# Fitting a nanobody to a Streptomyces RelE/ParE family toxin

The target, a RelE/ParE family toxin from a Streptomyces type II toxin-antitoxin system: MSMRIAYTPAADAELRSLSRERRKEFDRGMEALARSPYGSGSSPVKGERDRRDATIANIAFITYIVSEAVVTVTVVKAVRLP

The starting nanobody: QVQLVESGGGLVQPGGSLRLSCAASGFDFDLYWMNWVRQPPGKGLEWVSGISPAGLITTYADSVEGRFTIIRDNDKKMVYLQMTSLKTEDTAVYYCAREKPYSGSGNVEDLVVEGQGTQVTVSS

Folding the sequences together gives this model.
Amino acid sequence: MSMRIAYTPAADAELRSLSRERRKEFDRGMEALARSPYGSGSSPVKGERDRRDATIANIAFITYIVSEAVVTVTVVKAVRLP
Amino acid sequence: QVQLVESGGGLVQPGGSLRLSCAASGFDFDLYWMNWVRQPPGKGLEWVSGISPAGLITTYADSVEGRFTIIRDNDKKMVYLQMTSLKTEDTAVYYCAREKPYSGSGNVEDLVVEGQGTQVTVSS
Repeated sequence: MSMRIAYTPAADAELRSLSRERRKEFDRGMEALARSPYGSGSSPVKGERDRRDATIANIAFITYIVSEAVVTVTVVKAVRLP
Repeated sequence: QVQLVESGGGLVQPGGSLRLSCAASGFDFDLYWMNWVRQPPGKGLEWVSGISPAGLITTYADSVEGRFTIIRDNDKKMVYLQMTSLKTEDTAVYYCAREKPYSGSGNVEDLVVEGQGTQVTVSS
């Protein structure tokens, strides 16, 4: 069983700028990340184990927090701009 | 114009099986966590199960874990609940529900129930 995923309003607003197809790709990558949130593609922020950075599907750079049952995405920066 | 149409309910004996279906239209189905909730006779809504937008994460209430399986088909805009080993306490009206934006919690307050539901009655 994997963790659930939540987005802050700011993160959600950034994700709304993605095309529908890129959002689907992002969601697939994010769900895969949530299954292994401390994996090799993830780095701790300022030495905090549970505050992490990752790049999702070459679409976005994210900062997220891992809690007992939820991965909360707090920052999203789109990495594939027109 | 959002529609969620539940079906597949019925009368079944304890130990039996049913598969519920939910047909979705009028919203961008692929972007939402989808959930099943149920309302037992004379009680409030109870969360049953949820599935992530891409379908890679499934979650279940303790009372149904191991007996129910949630499935989605994004091409057909369908959610299913495969129920096995049914018990009398599973008797309820079952609804599918989409989650409010920013939520992944599965809390009933964050779910949008829009259909009429489908009745499941488990009785000997």

The site on the target combines an N-terminal loop and strand (Ser2 through Tyr7) with helical surfaces rich in charged residues, including Asp12, Arg20, Arg23, Lys24, Asp27, Arg28 and Glu31. Numbering runs sequentially along each chain, not by an antibody scheme, and every mutation is in the binder. All structures and binding outcomes here are computed, not measured.

## The helical face

Q: Step 1 changes Ala54 to Trp in CDR2, the second binding loop. The alanine rests against target Arg28, and its backbone hydrogen-bonds to Glu31. What happens?

A: The modelled interface improves greatly, making this the running best. Trp54 keeps the Glu31 bond, lies across target Lys24, Asp27, Arg28 and Glu31, and hydrogen-bonds to the Lys24 backbone. Charged side chains have nonpolar stems, which the broad indole ring probably covers while its NH anchors it.

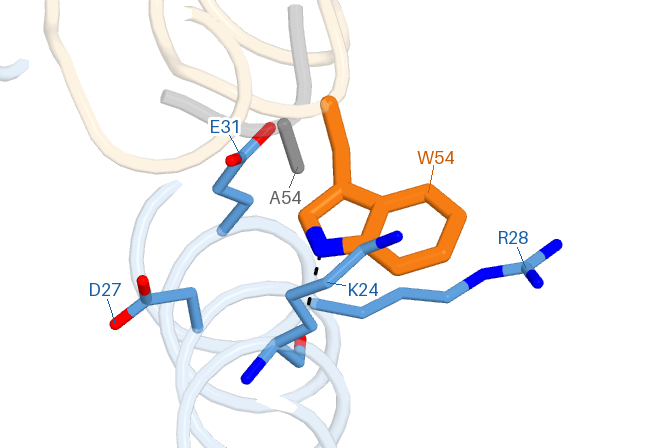
Ala54 to Trp, with the old side chain gray, the new one orange, and target Lys24, Asp27, Arg28 and Glu31 blue. Each close-up shows one of several predicted models, with close polar atoms joined by dashes; the text follows the consensus of the predictions, so the two can differ.

Q: Step 2 changes Leu31 to Asn in CDR1. The leucine only grazes target Arg20, Arg23, Lys24 and Asp27. How does this fare?

A: It is predicted to be strongly deleterious. No reliable pose emerges, and such light contacts explain little. Leucine may supply nonpolar cover that asparagine cannot.

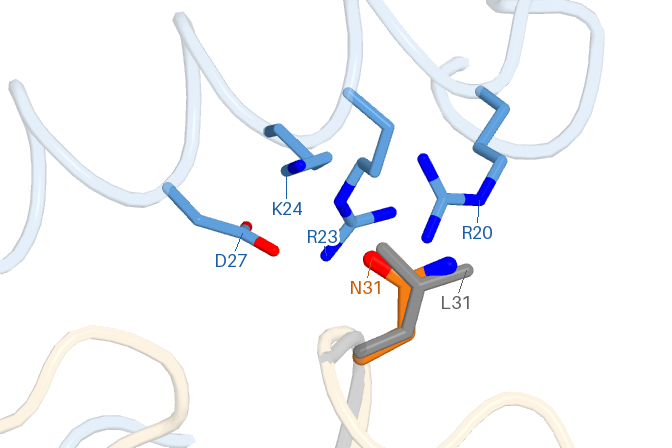
Leu31 to Asn, overlaid on the earlier pose, with target Arg20, Arg23, Lys24 and Asp27.

Q: Step 3 changes Trp54 to Ser, replacing the ring that spans target Lys24, Asp27, Arg28 and Glu31. What follows?

A: The modelled interaction gets much weaker, and the binder's placement becomes uncertain. Serine can hydrogen-bond but is probably too short to cover this surface.

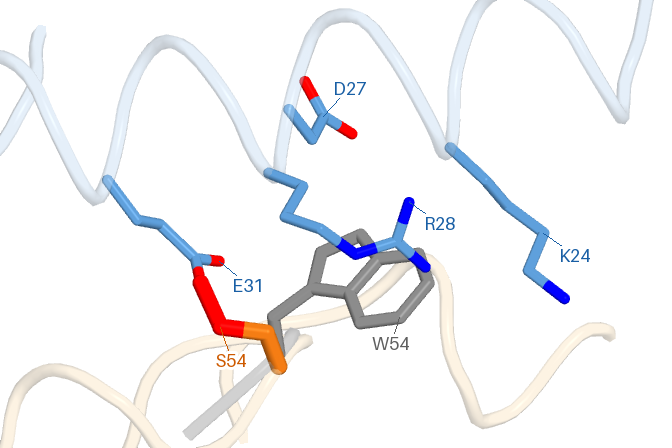
Trp54 to Ser beside target Lys24, Asp27, Arg28 and Glu31.

## Between helix and strand

Q: Step 4 combines Trp54 to Lys, on that helical patch, with Gly104 to Ser in CDR3, where the glycine backbone bonds to target Arg4. What is the result?

A: The modelled interface deteriorates sharply, leaving no dependable pose. Lysine lacks a flat ring and might be repelled by target Lys24 and Arg28, but either mutation could be responsible.

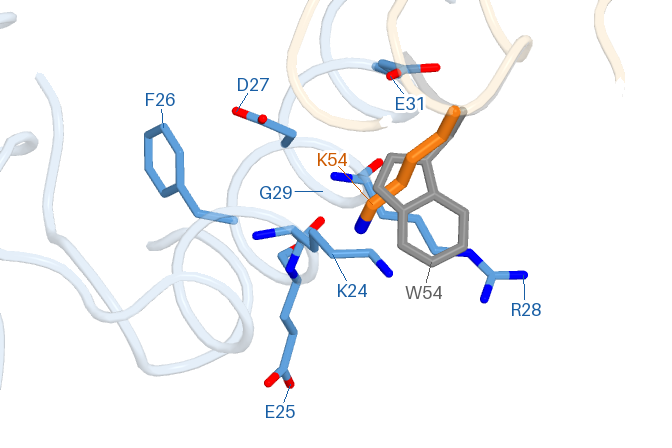
Trp54 to Lys, overlaid on the earlier pose, with target residues including Lys24, Asp27, Arg28 and Glu31.

Q: Step 5 pairs Trp33 to Ser with Ser103 to Asp. Trp33 lies against target Arg4 and Ile5, while Ser103 brushes Ile5. What happens?

A: The pair is predicted to be strongly deleterious, and its contacts cannot be assigned. Lost aromatic packing and a new charge near nonpolar Ile5 are both plausible causes.

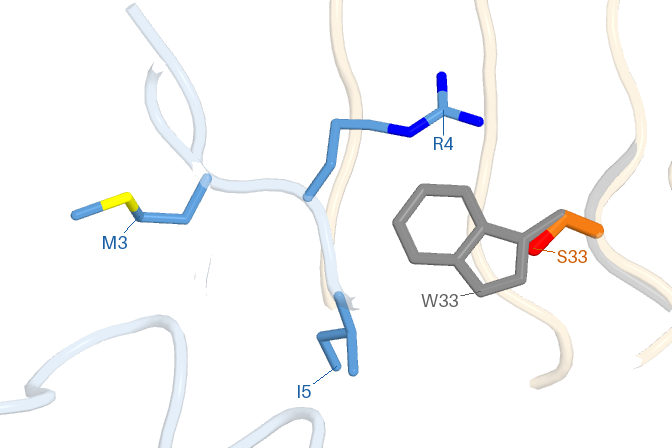
Trp33 to Ser, overlaid on the earlier pose, with target Met3, Arg4 and Ile5.

Q: Step 6 changes Ser52 to Lys. The serine touches target Glu31 and hydrogen-bonds to it. How does a positive charge fare here?

A: The modelled interaction gets far weaker, with no convincing pose. Although the charges are complementary, lysine probably cannot fit where the small hydroxyl sits.

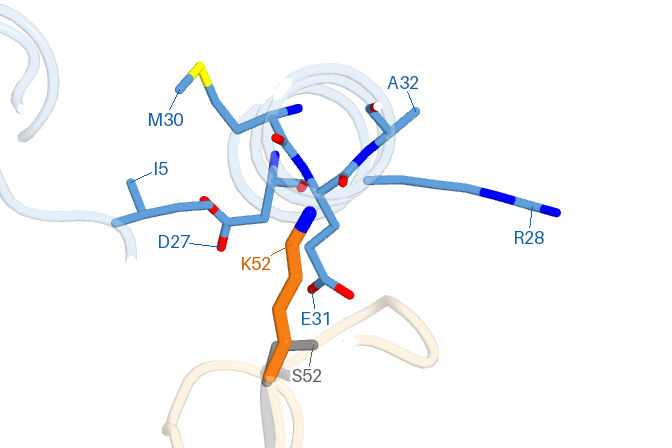
Ser52 to Lys, overlaid on the earlier pose, with target residues including Ile5, Asp27 and Glu31.

Q: Step 7 changes Trp33 to Pro at the contact with target Arg4 and Ile5. What follows?

A: The modelled interface deteriorates greatly, and no pose is trustworthy. Proline probably sacrifices the ring's packing, as serine would, and may also distort the binder's backbone.

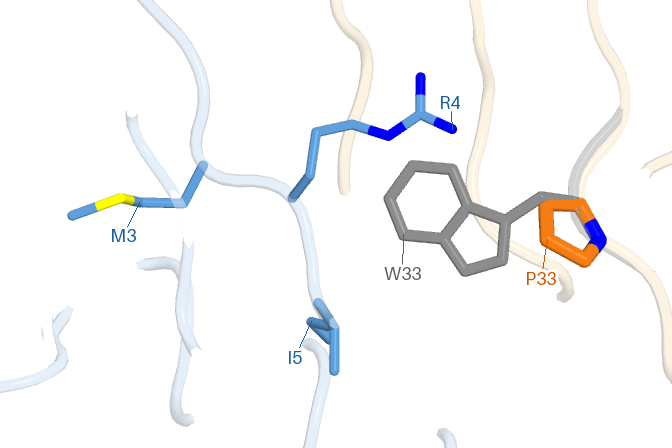
Trp33 to Pro, overlaid on the earlier pose, with target Met3, Arg4 and Ile5.

Q: Step 8 changes Gly50 to Asp at the base of CDR2, in marginal contact with target Arg4. What is the effect?

A: It is predicted to be highly deleterious. Without a reliable pose, no salt bridge to Arg4 can be claimed. The added side chain may crowd its neighbours.

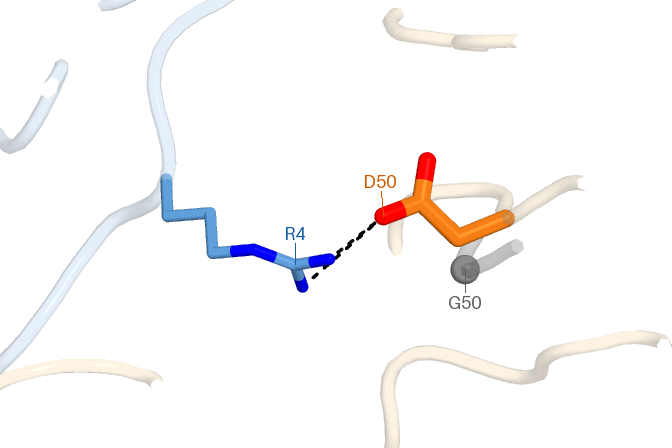
Gly50 to Asp beside target Arg4.

Q: Step 9 combines Asn35 to Asp with Gly55 to Asn. Asn35 just reaches target Arg4, and the Gly55 backbone bonds to target Glu31. What happens?

A: The modelled interaction gets much weaker, and the pose is unresolved. Asp35 may bury a charge, or Asn55 may disturb a turn suited to glycine. This step cannot separate the two.

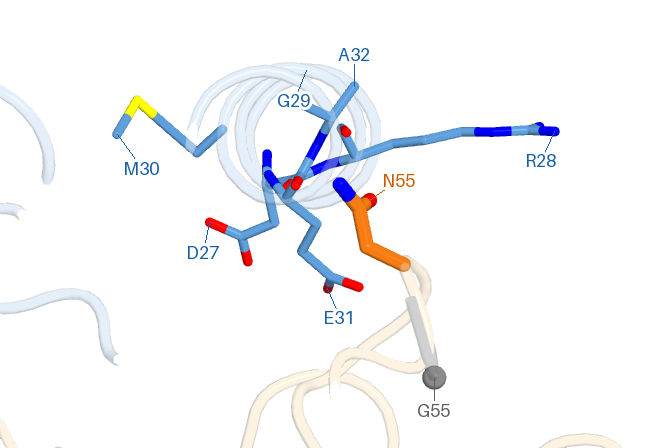
Gly55 to Asn, overlaid on the earlier pose, with target Asp27 through Ala32.

## The CDR2 and CDR3 contacts

Q: Step 10 pairs Thr58 to Lys with Pro101 to Tyr. The Thr58 backbone bonds to target Ser2, while Pro101 has no consistent target contact. What follows?

A: The pair is predicted to be beneficial and joins Trp54 in the running best. Lys58 only skims target Ser2, as Tyr101 does Asp12. Elsewhere, binder Leu31 gains packing and a backbone hydrogen bond with target Arg23, and the binder's Tyr102 backbone bonds to Asp12. Binder Thr59, Glu99 and Gly104 lose polar contacts with target Arg4. The benefit may come from the loops resettling, but neither mutation can be credited alone.

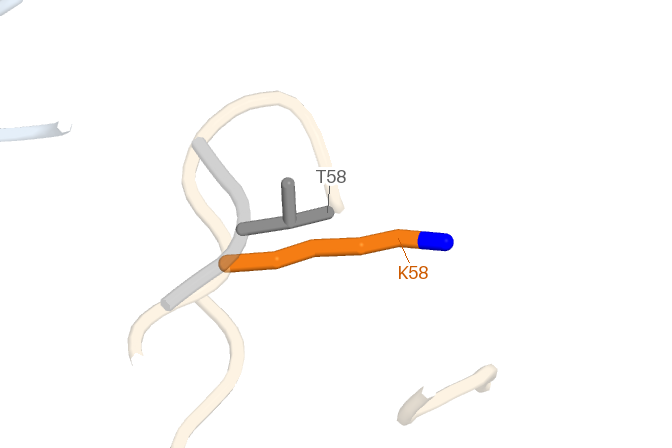
Thr58 to Lys, with no target residue near enough to draw.

Q: Step 11 changes Trp54 to Phe. The tryptophan covers target Lys24, Asp27, Arg28 and Glu31 and bonds to the Lys24 backbone. How does another aromatic fare?

A: The modelled interface deteriorates sharply. Phe54 touches the same residues and keeps its backbone bond to Glu31, but loses the bond to Lys24. This suggests that the indole NH matters, perhaps along with the larger ring.

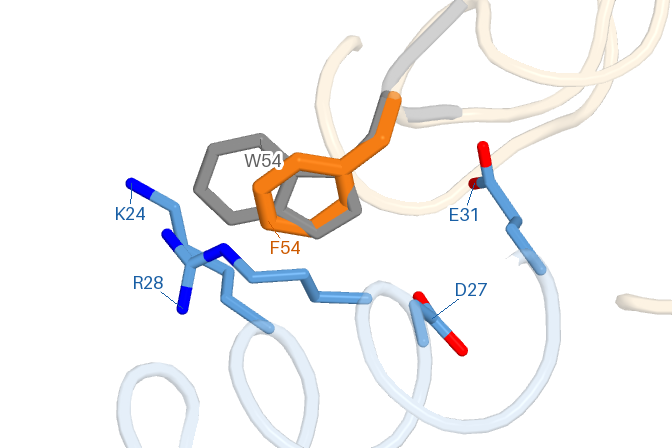
Trp54 to Phe beside target Lys24, Asp27, Arg28 and Glu31.

Q: Step 12 combines Ser103 to Asn with Ser105 to Ile. In the running best, Ser103 touches target Ala6 and hydrogen-bonds to the Tyr7 backbone, while the Ser105 backbone bonds to target Arg4. What happens?

A: The modelled interaction gets far weaker. Asn103 has no lasting contact, and Ile105 merely grazes target Thr72. Binder Leu31 and Tyr102 also lose their backbone bonds. Together, the larger side chains probably shift CDR3 away from the strand.

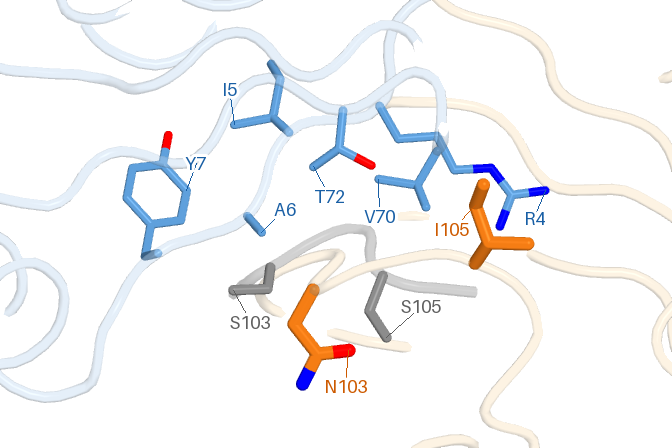
Ser103 to Asn and Ser105 to Ile, with target Arg4 through Tyr7, Val70 and Thr72.

Q: Step 13 pairs Trp54 to Gly, on the helical patch, with Ile57 to Val, where isoleucine contacts target Ser2, Ile5 and Glu31. What is the result?

A: The pair is predicted to be strongly deleterious and cannot be placed reliably. Given steps 3 and 11, losing the indole probably suffices, so valine's own effect remains unknown.

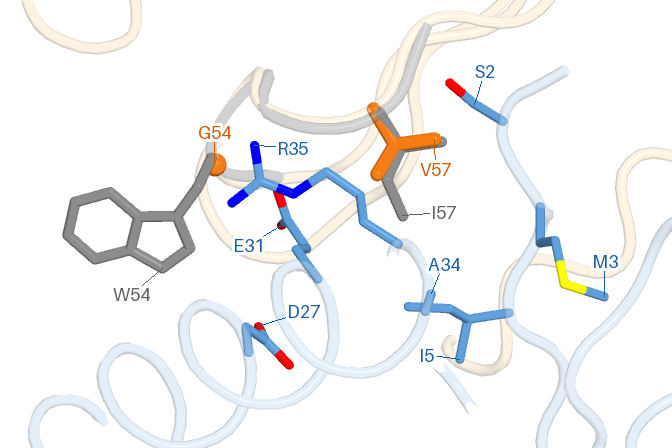
Trp54 to Gly and Ile57 to Val, overlaid on the earlier pose, with target residues including Ser2, Ile5, Asp27 and Glu31.

Q: Step 14 changes only Ser105 to Ile, where the serine backbone bonds to target Arg4. What does this do alone?

A: The modelled interface deteriorates greatly. Ile105 meets target Ala6, but the Arg4 bond disappears, as do the backbone bonds of binder Leu31 and Tyr102. A branched side chain may reshape the loop. This mutation could account for step 12 without any contribution from Asn103.

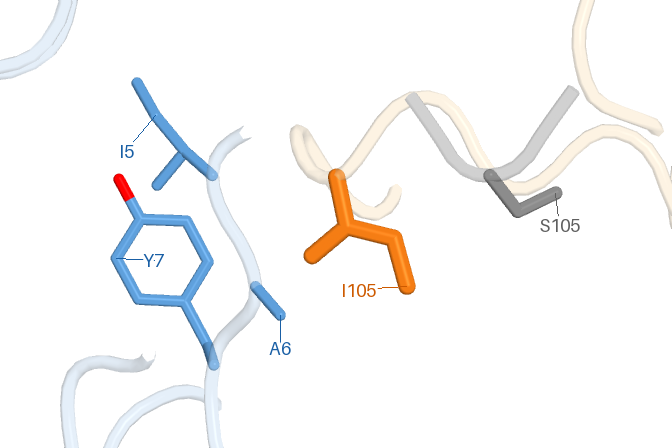
Ser105 to Ile, with the old binder overlaid on the new pose, beside target Ile5, Ala6 and Tyr7.

Q: Step 15 changes Tyr102 to Trp. The tyrosine sits against target Leu15, Arg16 and Arg23, and its backbone bonds to Asp12. What follows?

A: The modelled interaction gets much weaker. Trp102 retains packing only with Arg23, and its backbone bonds to Arg16 instead. Binder Leu31, Trp33 and Ser103 also lose contacts, suggesting that the bulkier ring displaces the loops.

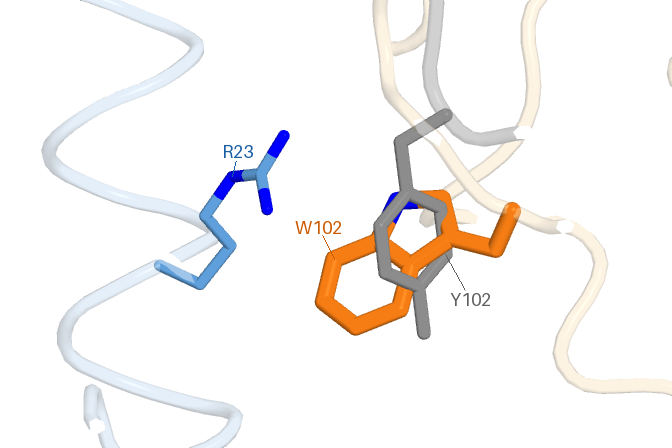
Tyr102 to Trp, with the old binder overlaid on the new pose, beside target Arg23.

Q: Step 16 combines Leu56 to Ser with Gly104 to Asp. Leu56 meets target Glu31 through packing and a backbone bond, while Gly104 pairs backbone to backbone with target Ile5. What happens?

A: The combination is predicted to be highly deleterious, with no credible pose. Reduced cover over Glu31, strain in the strand pairing, or both could be responsible.

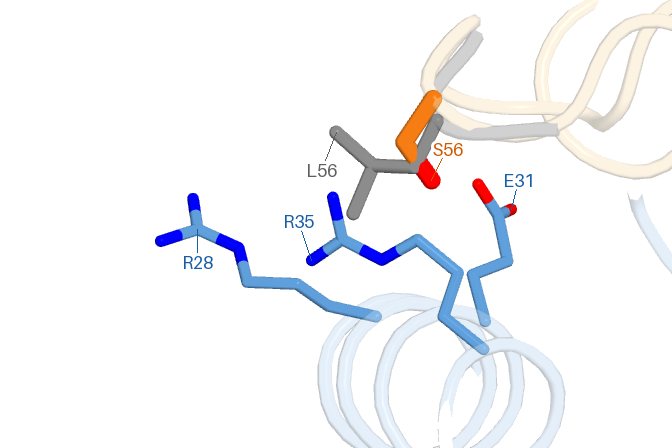
Leu56 to Ser, overlaid on the earlier pose, with target Arg28, Glu31 and Arg35.

## The whole interface

The overall best comes from step 10 and carries Ala54 to Trp, Thr58 to Lys and Pro101 to Tyr. Its modelled interface improves greatly on the start, although confidence in that interface is moderate.

Its sequence: QVQLVESGGGLVQPGGSLRLSCAASGFDFDLYWMNWVRQPPGKGLEWVSGISPWGLIKTYADSVEGRFTIIRDNDKKMVYLQMTSLKTEDTAVYYCAREKYYSGSGNVEDLVVEGQGTQVTVSS

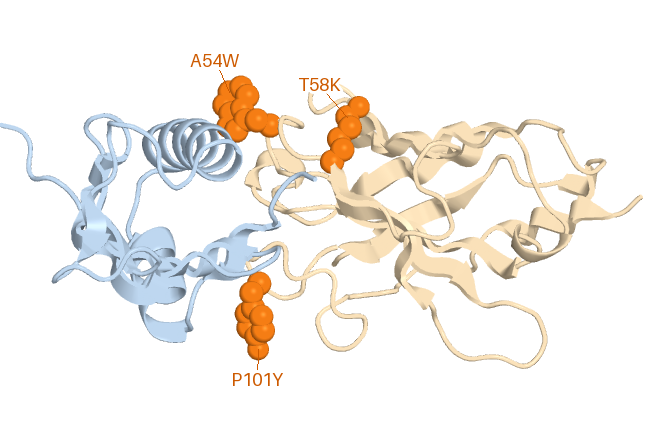
The final complex, with the target pale blue, the binder pale orange, and side chains that differ from the start as orange spheres.

On the helical face, the predictions favor tryptophan at binder position 54, which offers both broad packing and a hydrogen bond to the target's Lys24 backbone. They also favor a small Ser52 beside target Glu31, nonpolar Leu31 against Arg23, and Tyr102 over a larger ring. Binder Asp28 and Asp30 form salt bridges with target Arg20, but remain untested.

Along the target strand, the predictions favor aromatic Trp33, a minimal Gly50, and a compact stretch from Ser103 through Ser105 that supplies hydrogen bonds. Binder Leu56 and Ile57 add nonpolar contacts, though neither is tested alone, and Lys58 and Tyr101 are supported only as a pair. The predictions argue against shrinking either interface tryptophan, enlarging the small residues facing the strand, or adding a charge merely because an opposite one lies nearby.